The target is a cohesin domain-containing protein from Acidobacteriota, possibly just one domain of it.

Target sequence: MTQPAGSTFAVNVLLTGAQNVYSVPLQVSYDPKVLQVVNVSNGGLLSQDGQAVALVHRDDEQSGALQITATRPPGSAGISGQGAVVTLTFMAKASGQSTLTISKGGAKDPSMQSLPVSGAVATVTVQ

Starting nanobody, numbered sequentially like the target: QVQLQESGGGLVQAGGSLRLSCAASGIISDNYYMAWYRQTPGKQRERIAIILSDGRTKYVDSVKGRFTISRDDAKNTMYLQMNSLIPEDTAVYYCNLEQLVGGRLEPFWGRGTQVTVSS

In silico complex, binder last:
Amino acid sequence: MTQPAGSTFAVNVLLTGAQNVYSVPLQVSYDPKVLQVVNVSNGGLLSQDGQAVALVHRDDEQSGALQITATRPPGSAGISGQGAVVTLTFMAKASGQSTLTISKGGAKDPSMQSLPVSGAVATVTVQ
Amino acid sequence: QVQLQESGGGLVQAGGSLRLSCAASGIISDNYYMAWYRQTPGKQRERIAIILSDGRTKYVDSVKGRFTISRDDAKNTMYLQMNSLIPEDTAVYYCNLEQLVGGRLEPFWGRGTQVTVSS
Repeated sequence: MTQPAGSTFAVNVLLTGAQNVYSVPLQVSYDPKVLQVVNVSNGGLLSQDGQAVALVHRDDEQSGALQITATRPPGSAGISGQGAVVTLTFMAKASGQSTLTISKGGAKDPSMQSLPVSGAVATVTVQ
Repeated sequence: QVQLQESGGGLVQAGGSLRLSCAASGIISDNYYMAWYRQTPGKQRERIAIILSDGRTKYVDSVKGRFTISRDDAKNTMYLQMNSLIPEDTAVYYCNLEQLVGGRLEPFWGRGTQVTVSS
């Protein structure tokens, strides 16, 4: 995707084929010379039944590493379906190209058992 | 649904200070971010300061060390403290708030407040 320098934009982190998902830890790698993390928001998938989502995140802008954990309320059932787990808002700092590498640190069901997930890679071009 | 109202602009001598305020009202999500922009005639609007959703602040080089952005979340109000003003700071200053509405990033703008720095 292409963004003008100085712009802000949103990227959805999608989970397809979710079955009984309770908690999703994510790591997002980006180029901190090209992009700034501005916001991390609930994407809607884990709250589609109206339950709140606990969204904990930490951005290390020196290394370009963003850690996120999105978790449903204690004692709630898992969610099945597809959609955005989180929405990331970035600011384009400078012209260049940043790869976004999204790794999932082992999504969990309500019994904290691991679920199969795969990572994603995207490229953002700043002009 | 979000309305922004700037205040605190005016005429000030070089070397002086002003404090701009931006009051936000309407339906505001739990996570939003705000920024100050400025515009001189014939130029594009420039973002000069931003306060991120986690409270970190960023500035363009031309104002770094002279301007300070801050936010009072209880009042939904953002401030820009402008010190050591120079004539080149003369511009209309705009408040900006952005939040997700229905999965889309929606920008909201104030009407702007004029700052004039005389030599």

Every structure and binding effect here comes from computation, with nothing measured in the lab.

## Mutant 1: R56H

Is it true that R56H is predicted to bind more poorly than the starting design?

Prediction: Yes, far more poorly. The binder's R56, in CDR2, forms salt bridges with the target's D59 and E61. With histidine there, no reliable binding mode emerges. Shorter and mostly uncharged, histidine is probably a poor partner for these acidic residues. The starting design remains the incumbent.

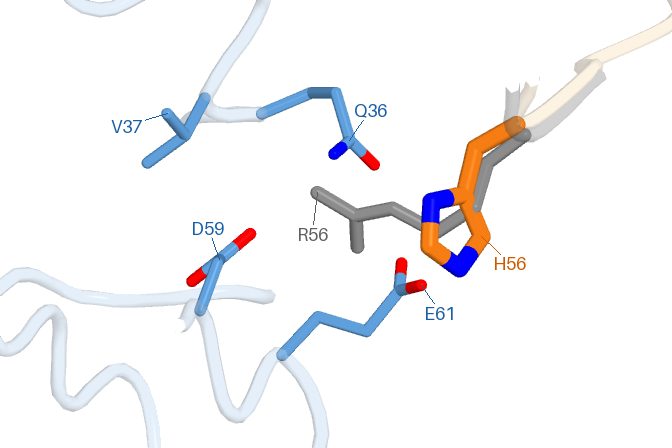
R56H overlaid on the starting pose, with the old side chain gray, the new one orange, and target Q36, V37, D59 and E61 blue. Here and below, any dashes link polar atoms that lie close in one sampled model; the discussion ignores those that don't recur across predictions.

## Mutant 2: N31Y and Y32Q

How do N31Y and Y32Q together alter recognition of the target?

Prediction: Recognition improves. In CDR1, Y32 only grazed the target's N39, whereas Q32 hydrogen-bonds to N39, S41 and T89. The binder's D30 also gains a hydrogen bond to S41. Meanwhile, Y31 gives up the backbone hydrogen bond N31 made to N39, and in CDR2, S53 loses its bonds to target V38 and L52 its contact with Q36.

Glutamine's amide, both donor and acceptor, seems well suited to this polar patch, though neither mutation is tested alone. The pair becomes the incumbent.

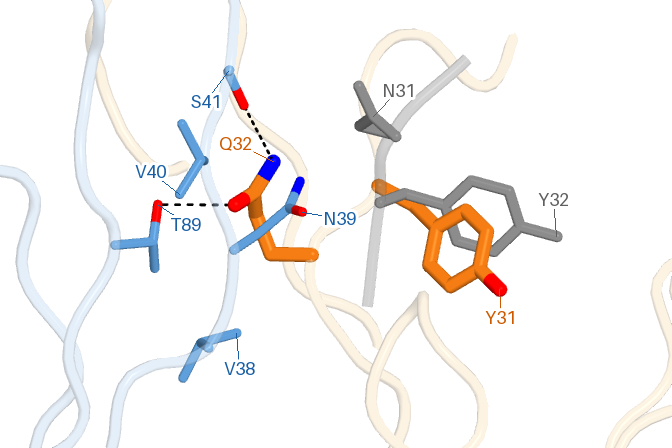
N31Y and Y32Q beside target V38, N39, V40, S41 and T89.

## Mutant 3: R56A

Does R56A lose predicted affinity for the target?

Prediction: Yes, a great deal. In the incumbent, R56 hydrogen-bonds to the backbone of target V37 and pairs with E61. Alanine's methyl group can do neither, which may be why the mutant finds no convincing pose.

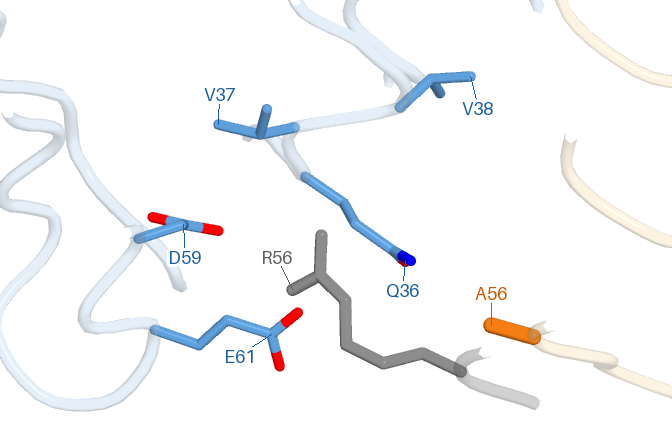
R56A near target Q36, V37, V38, D59 and E61.

## Mutant 4: L52F

Would a colleague be right to expect weaker binding from L52F than from the incumbent?

Prediction: No, it binds more strongly. L52, in CDR2, rested against the target's V38. Phenylalanine keeps that contact and extends to Q36 and M91, while the binder's K58 gains a hydrogen bond to Q36. The broad ring plausibly covers more of this largely nonpolar patch. F52 is carried forward.

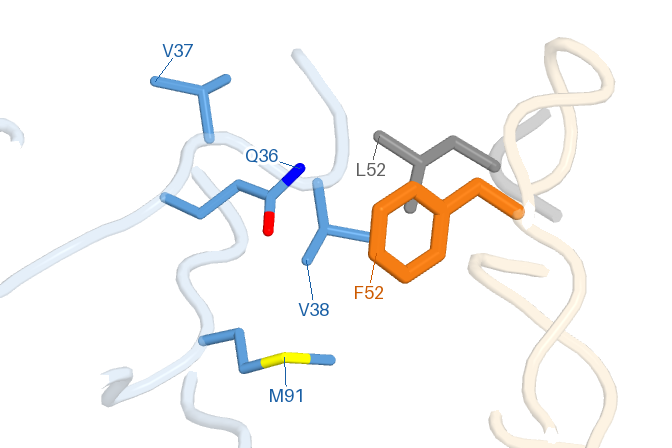
L52F against target Q36, V37, V38 and M91.

## Mutant 5: R56G and K58Q

What do R56G and K58Q do to recognition?

Prediction: Recognition worsens sharply, with no dependable pose. R56 now bonds to the backbone of target V37 and V38 as well as pairing with E61, and nearby K58 hydrogen-bonds to Q36. The mutant removes both positive charges. Given the earlier results, losing arginine could be enough, so the effect of K58Q is unknown.

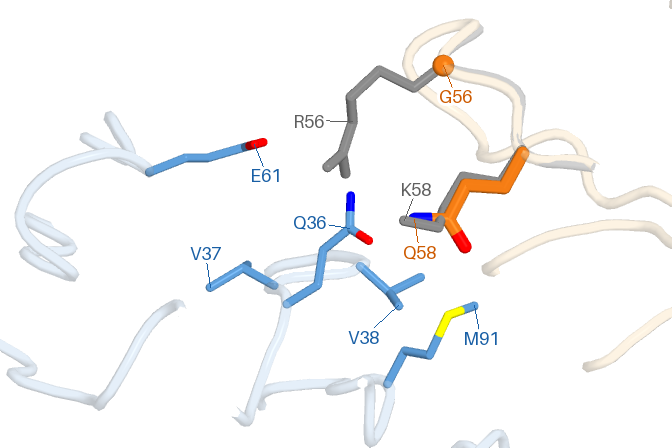
R56G and K58Q overlaid on the incumbent's pose, near target Q36, V37, V38, E61 and M91.

## Mutant 6: Q32Y

Does Q32Y give up predicted affinity?

Prediction: Yes, the loss is large. Restoring the original tyrosine removes the amide that bonds to target N39, S41 and T89, and no trustworthy complex forms. Since Y31 stays in place, this suggests that glutamine was important to the gain in mutant 2. Q32 stays.

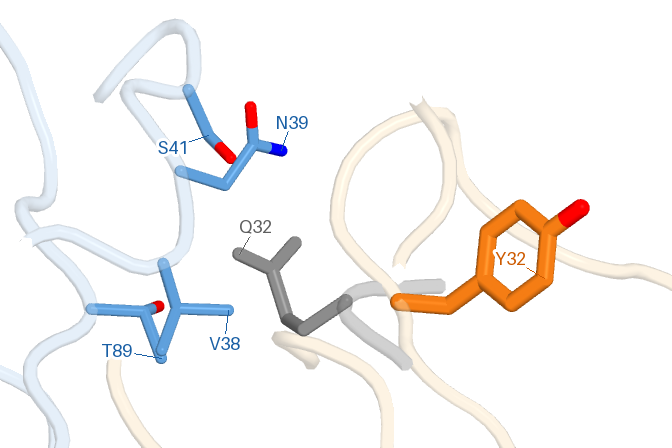
Q32Y overlaid on the incumbent's pose, beside target V38, N39, S41 and T89.

## Mutant 7: Y33L

Is Y33L expected to be a poorer binder than the incumbent?

Prediction: No, it is a stronger one. Y33, in CDR1, both touched the target's T8 and hydrogen-bonded to it. Leucine keeps only the packing. The contacts do not explain the gain, although a smaller side chain may fit more comfortably here. L33 joins the incumbent.

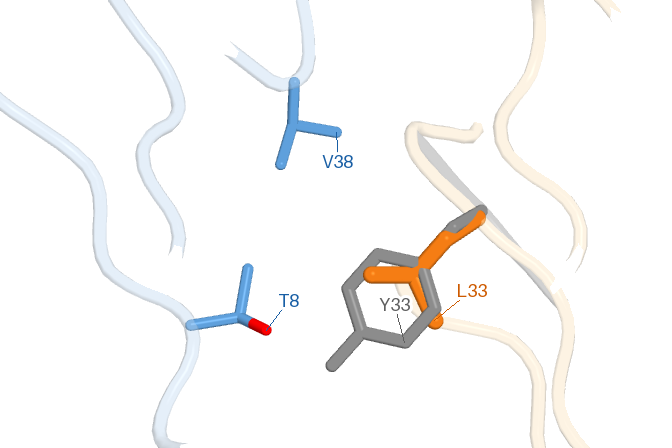
Y33L next to target T8 and V38.

## Mutant 8: L105F

How does L105F change the way the binder recognises the target?

Prediction: Recognition becomes much worse. L105, in CDR3, nestles against T8, F9 and T89 on the target's strands. Phenylalanine is also hydrophobic, yet yields no credible pose. Its larger, rigid ring may not fit the space that leucine fills.

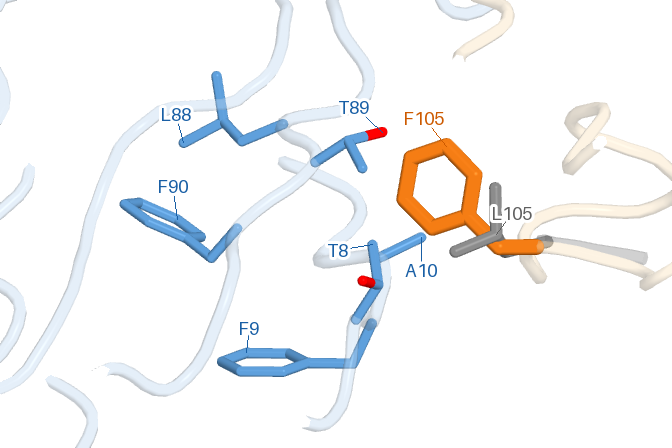
L105F overlaid on the incumbent's pose, with target T8, F9, A10, L88, T89 and F90.

## Mutant 9: F52W

Does F52W cost the binder predicted affinity?

Prediction: Yes, it costs a lot. F52 lies across target Q36, V38 and M91, while the tryptophan mutant has no well-defined placement. Going from leucine to phenylalanine helped, but tryptophan's fused rings probably exceed the available room.

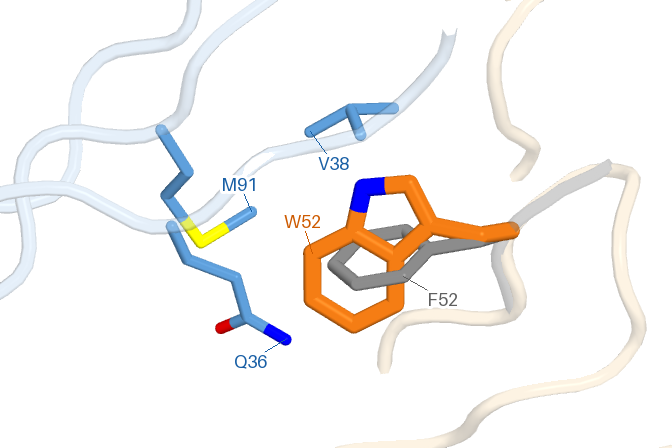
F52W overlaid on the incumbent's pose, against target Q36, V38 and M91.

## Mutant 10: E98Q

Should we expect E98Q to bind more poorly than the incumbent?

Prediction: No, binding is comparable. E98, in CDR3, only brushes the target's T8, and glutamine does the same. The swap keeps the shape and removes the charge, suggesting that the charge matters little. With no clear gain, the incumbent keeps E98.

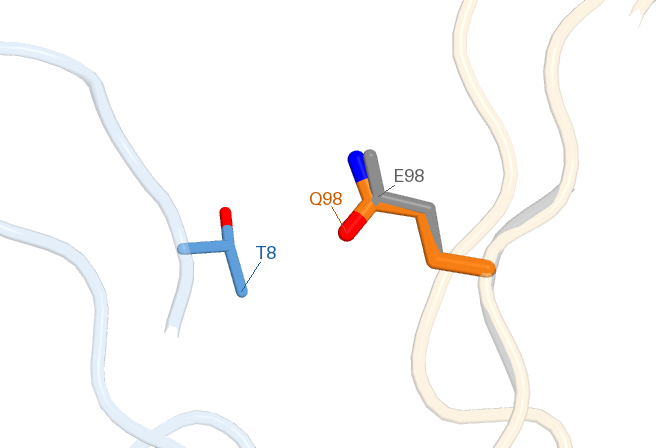
E98Q near target T8.

## Mutant 11: Y31Q and R56Y

How does recognition respond to Y31Q combined with R56Y?

Prediction: It deteriorates badly, and no reliable complex emerges. The binder's Y31 has no lasting contact with the target, whereas R56 engages E61 and the backbone of V37 and V38. Tyrosine cannot supply that salt bridge, making R56Y the likelier cause, though the two are not separated.

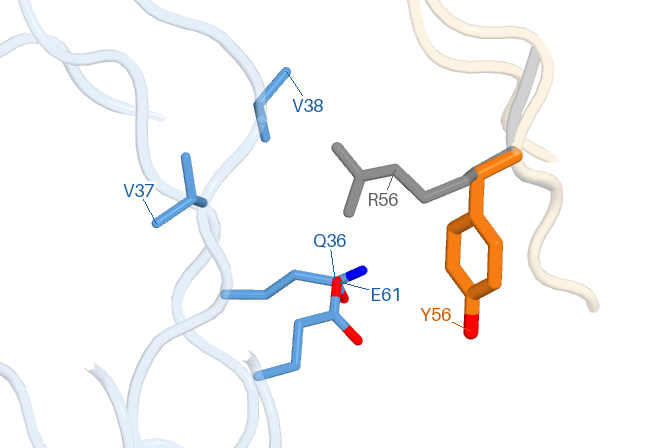
R56Y overlaid on the incumbent's pose, near target Q36, V37, V38 and E61.

## Mutant 12: E98T

Is any predicted affinity lost with E98T?

Prediction: Yes, a large amount, and the pose becomes uncertain. The faint contact between E98 and target T8 does not account for this. Since glutamine is tolerated, one possibility is that short, branched threonine disturbs the shape of CDR3.

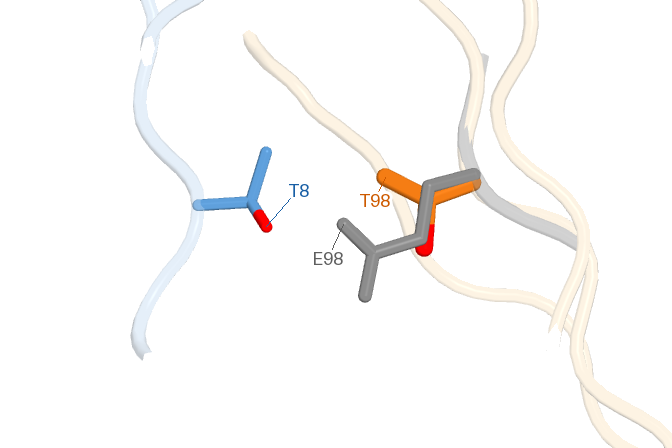
E98T overlaid on the incumbent's pose, near target T8.

## Mutant 13: E98H

Suppose a colleague expects E98H to bind more poorly than the incumbent. Do the predictions agree?

Prediction: Yes, binding is far weaker, without a convincing pose. Again, the slight contact with target T8 offers no explanation. Glutamate and glutamine share a long, flexible shape that histidine and threonine lack, and the binder may need that shape here.

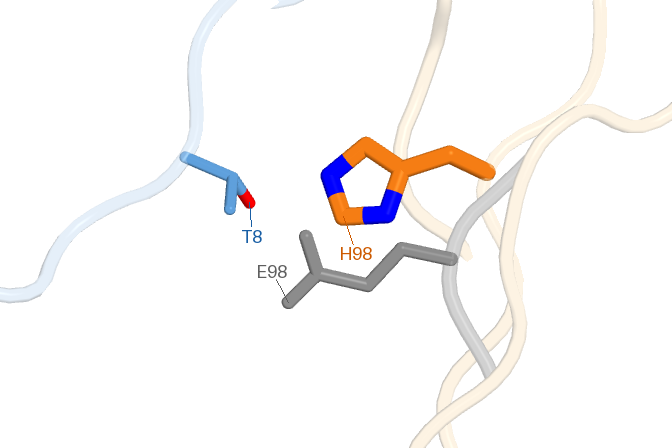
E98H near target T8.

## Mutant 14: F52Y

How does F52Y affect recognition?

Prediction: Recognition suffers greatly, with no settled binding mode. Tyrosine adds just a hydroxyl to the ring that sits against target Q36, V38 and M91. That group may crowd the site or become buried without a hydrogen-bond partner.

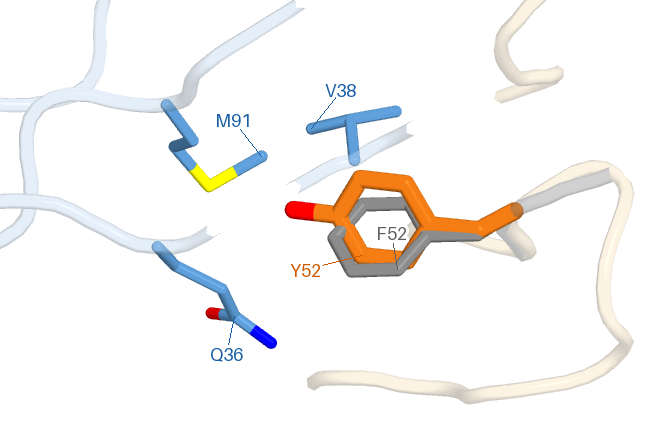
F52Y overlaid on the incumbent's pose, against target Q36, V38 and M91.

## Mutant 15: D30H and R56H

Does the mutant with D30H and R56H lose predicted affinity?

Prediction: Yes, heavily, and it cannot be placed with confidence. The mutations replace D30, which hydrogen-bonds to target S41, and R56, which engages V37, V38 and E61. R56H alone was already very damaging in the starting design, so this says little about D30H.

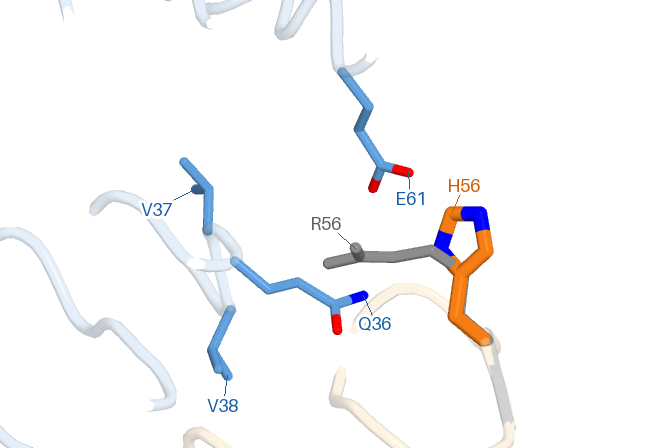
R56H overlaid on the incumbent's pose, near target Q36, V37, V38 and E61.

## Mutant 16: Q32Y and F52L

Is it true that Q32Y with F52L is predicted to bind more poorly than the incumbent?

Prediction: Yes, by a wide margin, with no dependable pose. Both positions revert to their starting residues, removing the amide that bonds to target N39, S41 and T89 and the ring that reaches Q36 and M91. Earlier mutants favor each incumbent residue individually, so both reversals may contribute.

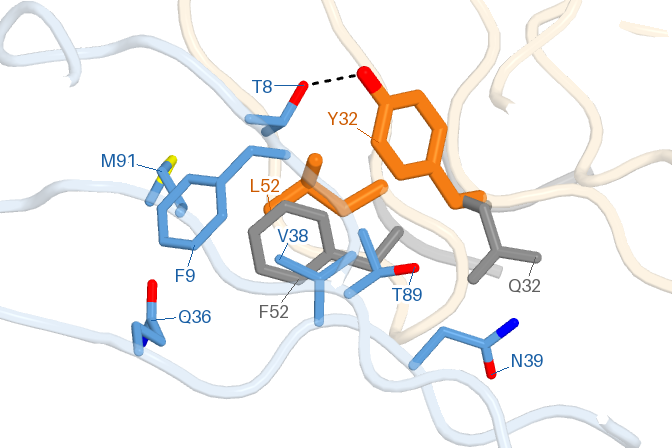
Q32Y and F52L with target T8, F9, Q36, V38, N39, T89 and M91.

## Mutant 17: F52W and K58Y

How do F52W and K58Y alter recognition?

Prediction: Recognition is much poorer, and no credible complex forms. In the incumbent, F52 and K58 both contact the target's Q36 and M91, the lysine hydrogen-bonding to Q36. Two bulkier residues may overcrowd this patch, but F52W fares very badly alone, so K58Y cannot be judged.

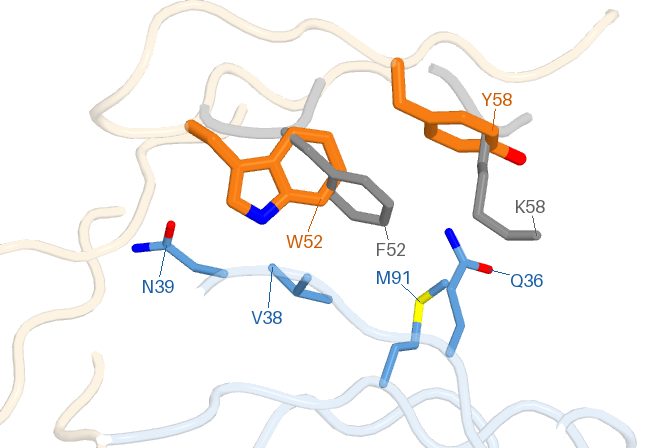
F52W and K58Y near target Q36, V38, N39 and M91.

## Mutant 18: F52H

Does F52H lose predicted affinity for the target?

Prediction: Yes, the drop is steep, and the pose is unreliable. Histidine keeps a ring at the position facing target Q36, V38 and M91, but a smaller, more polar one. Taken with leucine, tryptophan and tyrosine, this suggests that the patch selects for both size and nonpolar character.

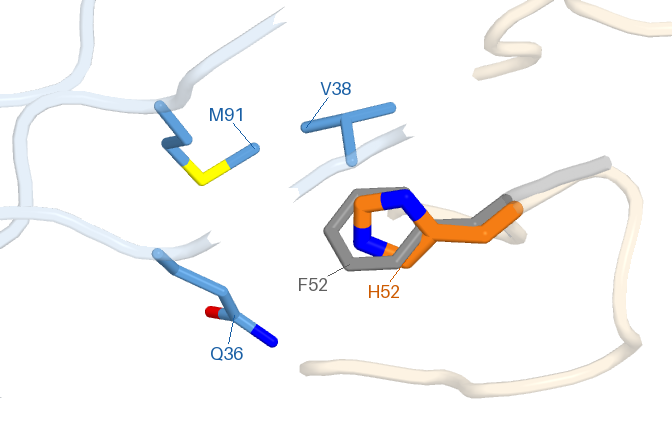
F52H overlaid on the incumbent's pose, against target Q36, V38 and M91.

## What this target wants

The best design is mutant 7, which carries N31Y, Y32Q, Y33L and L52F. It is predicted to bind far better than the starting design, though confidence in its modelled interface is only moderate.

Final sequence: QVQLQESGGGLVQAGGSLRLSCAASGIISDYQLMAWYRQTPGKQRERIAIIFSDGRTKYVDSVKGRFTISRDDAKNTMYLQMNSLIPEDTAVYYCNLEQLVGGRLEPFWGRGTQVTVSS

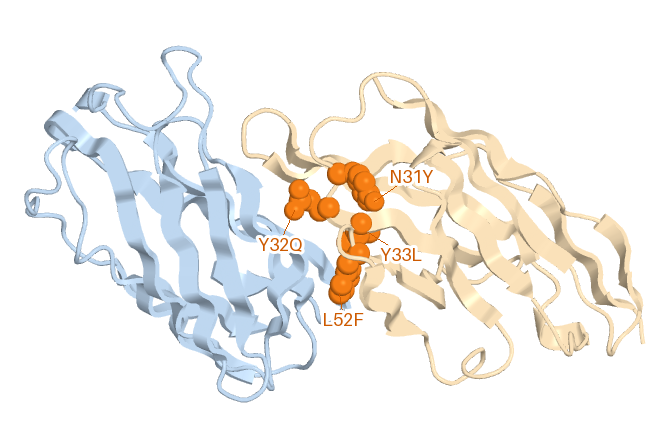
The final complex, with the target pale blue, the binder pale orange, and side chains that differ from the start as orange spheres.

The predictions favor a binder that lies across the target's strands and matches each patch in shape and chemistry. The polar patch of N39, S41 and T89 suits glutamine at binder position 32, with D30 bonding to S41 alongside. The patch of Q36, V38 and M91 suits phenylalanine at 52, while binder I50 and K58 also contact M91. The loop residue E61 and the backbone of V37 and V38 call for arginine at 56, which offers reach, charge and hydrogen-bond donors together.

Around the target's T8, the predictions favor leucine at both 33 and 105 over the aromatic residues compared with it. The binder's framework R47, along with L100 and G103 in CDR3, contacts target G6, T87 and N12 respectively, but none of the three is varied, so their importance is untested.

The changes to avoid, on these predictions, are replacing R56, returning to tyrosine at 32, putting phenylalanine at 105, and using a larger or more polar ring at 52. Position 98 accepts glutamate or glutamine but not threonine or histidine, so even a residue with hardly any target contact may need to keep its shape.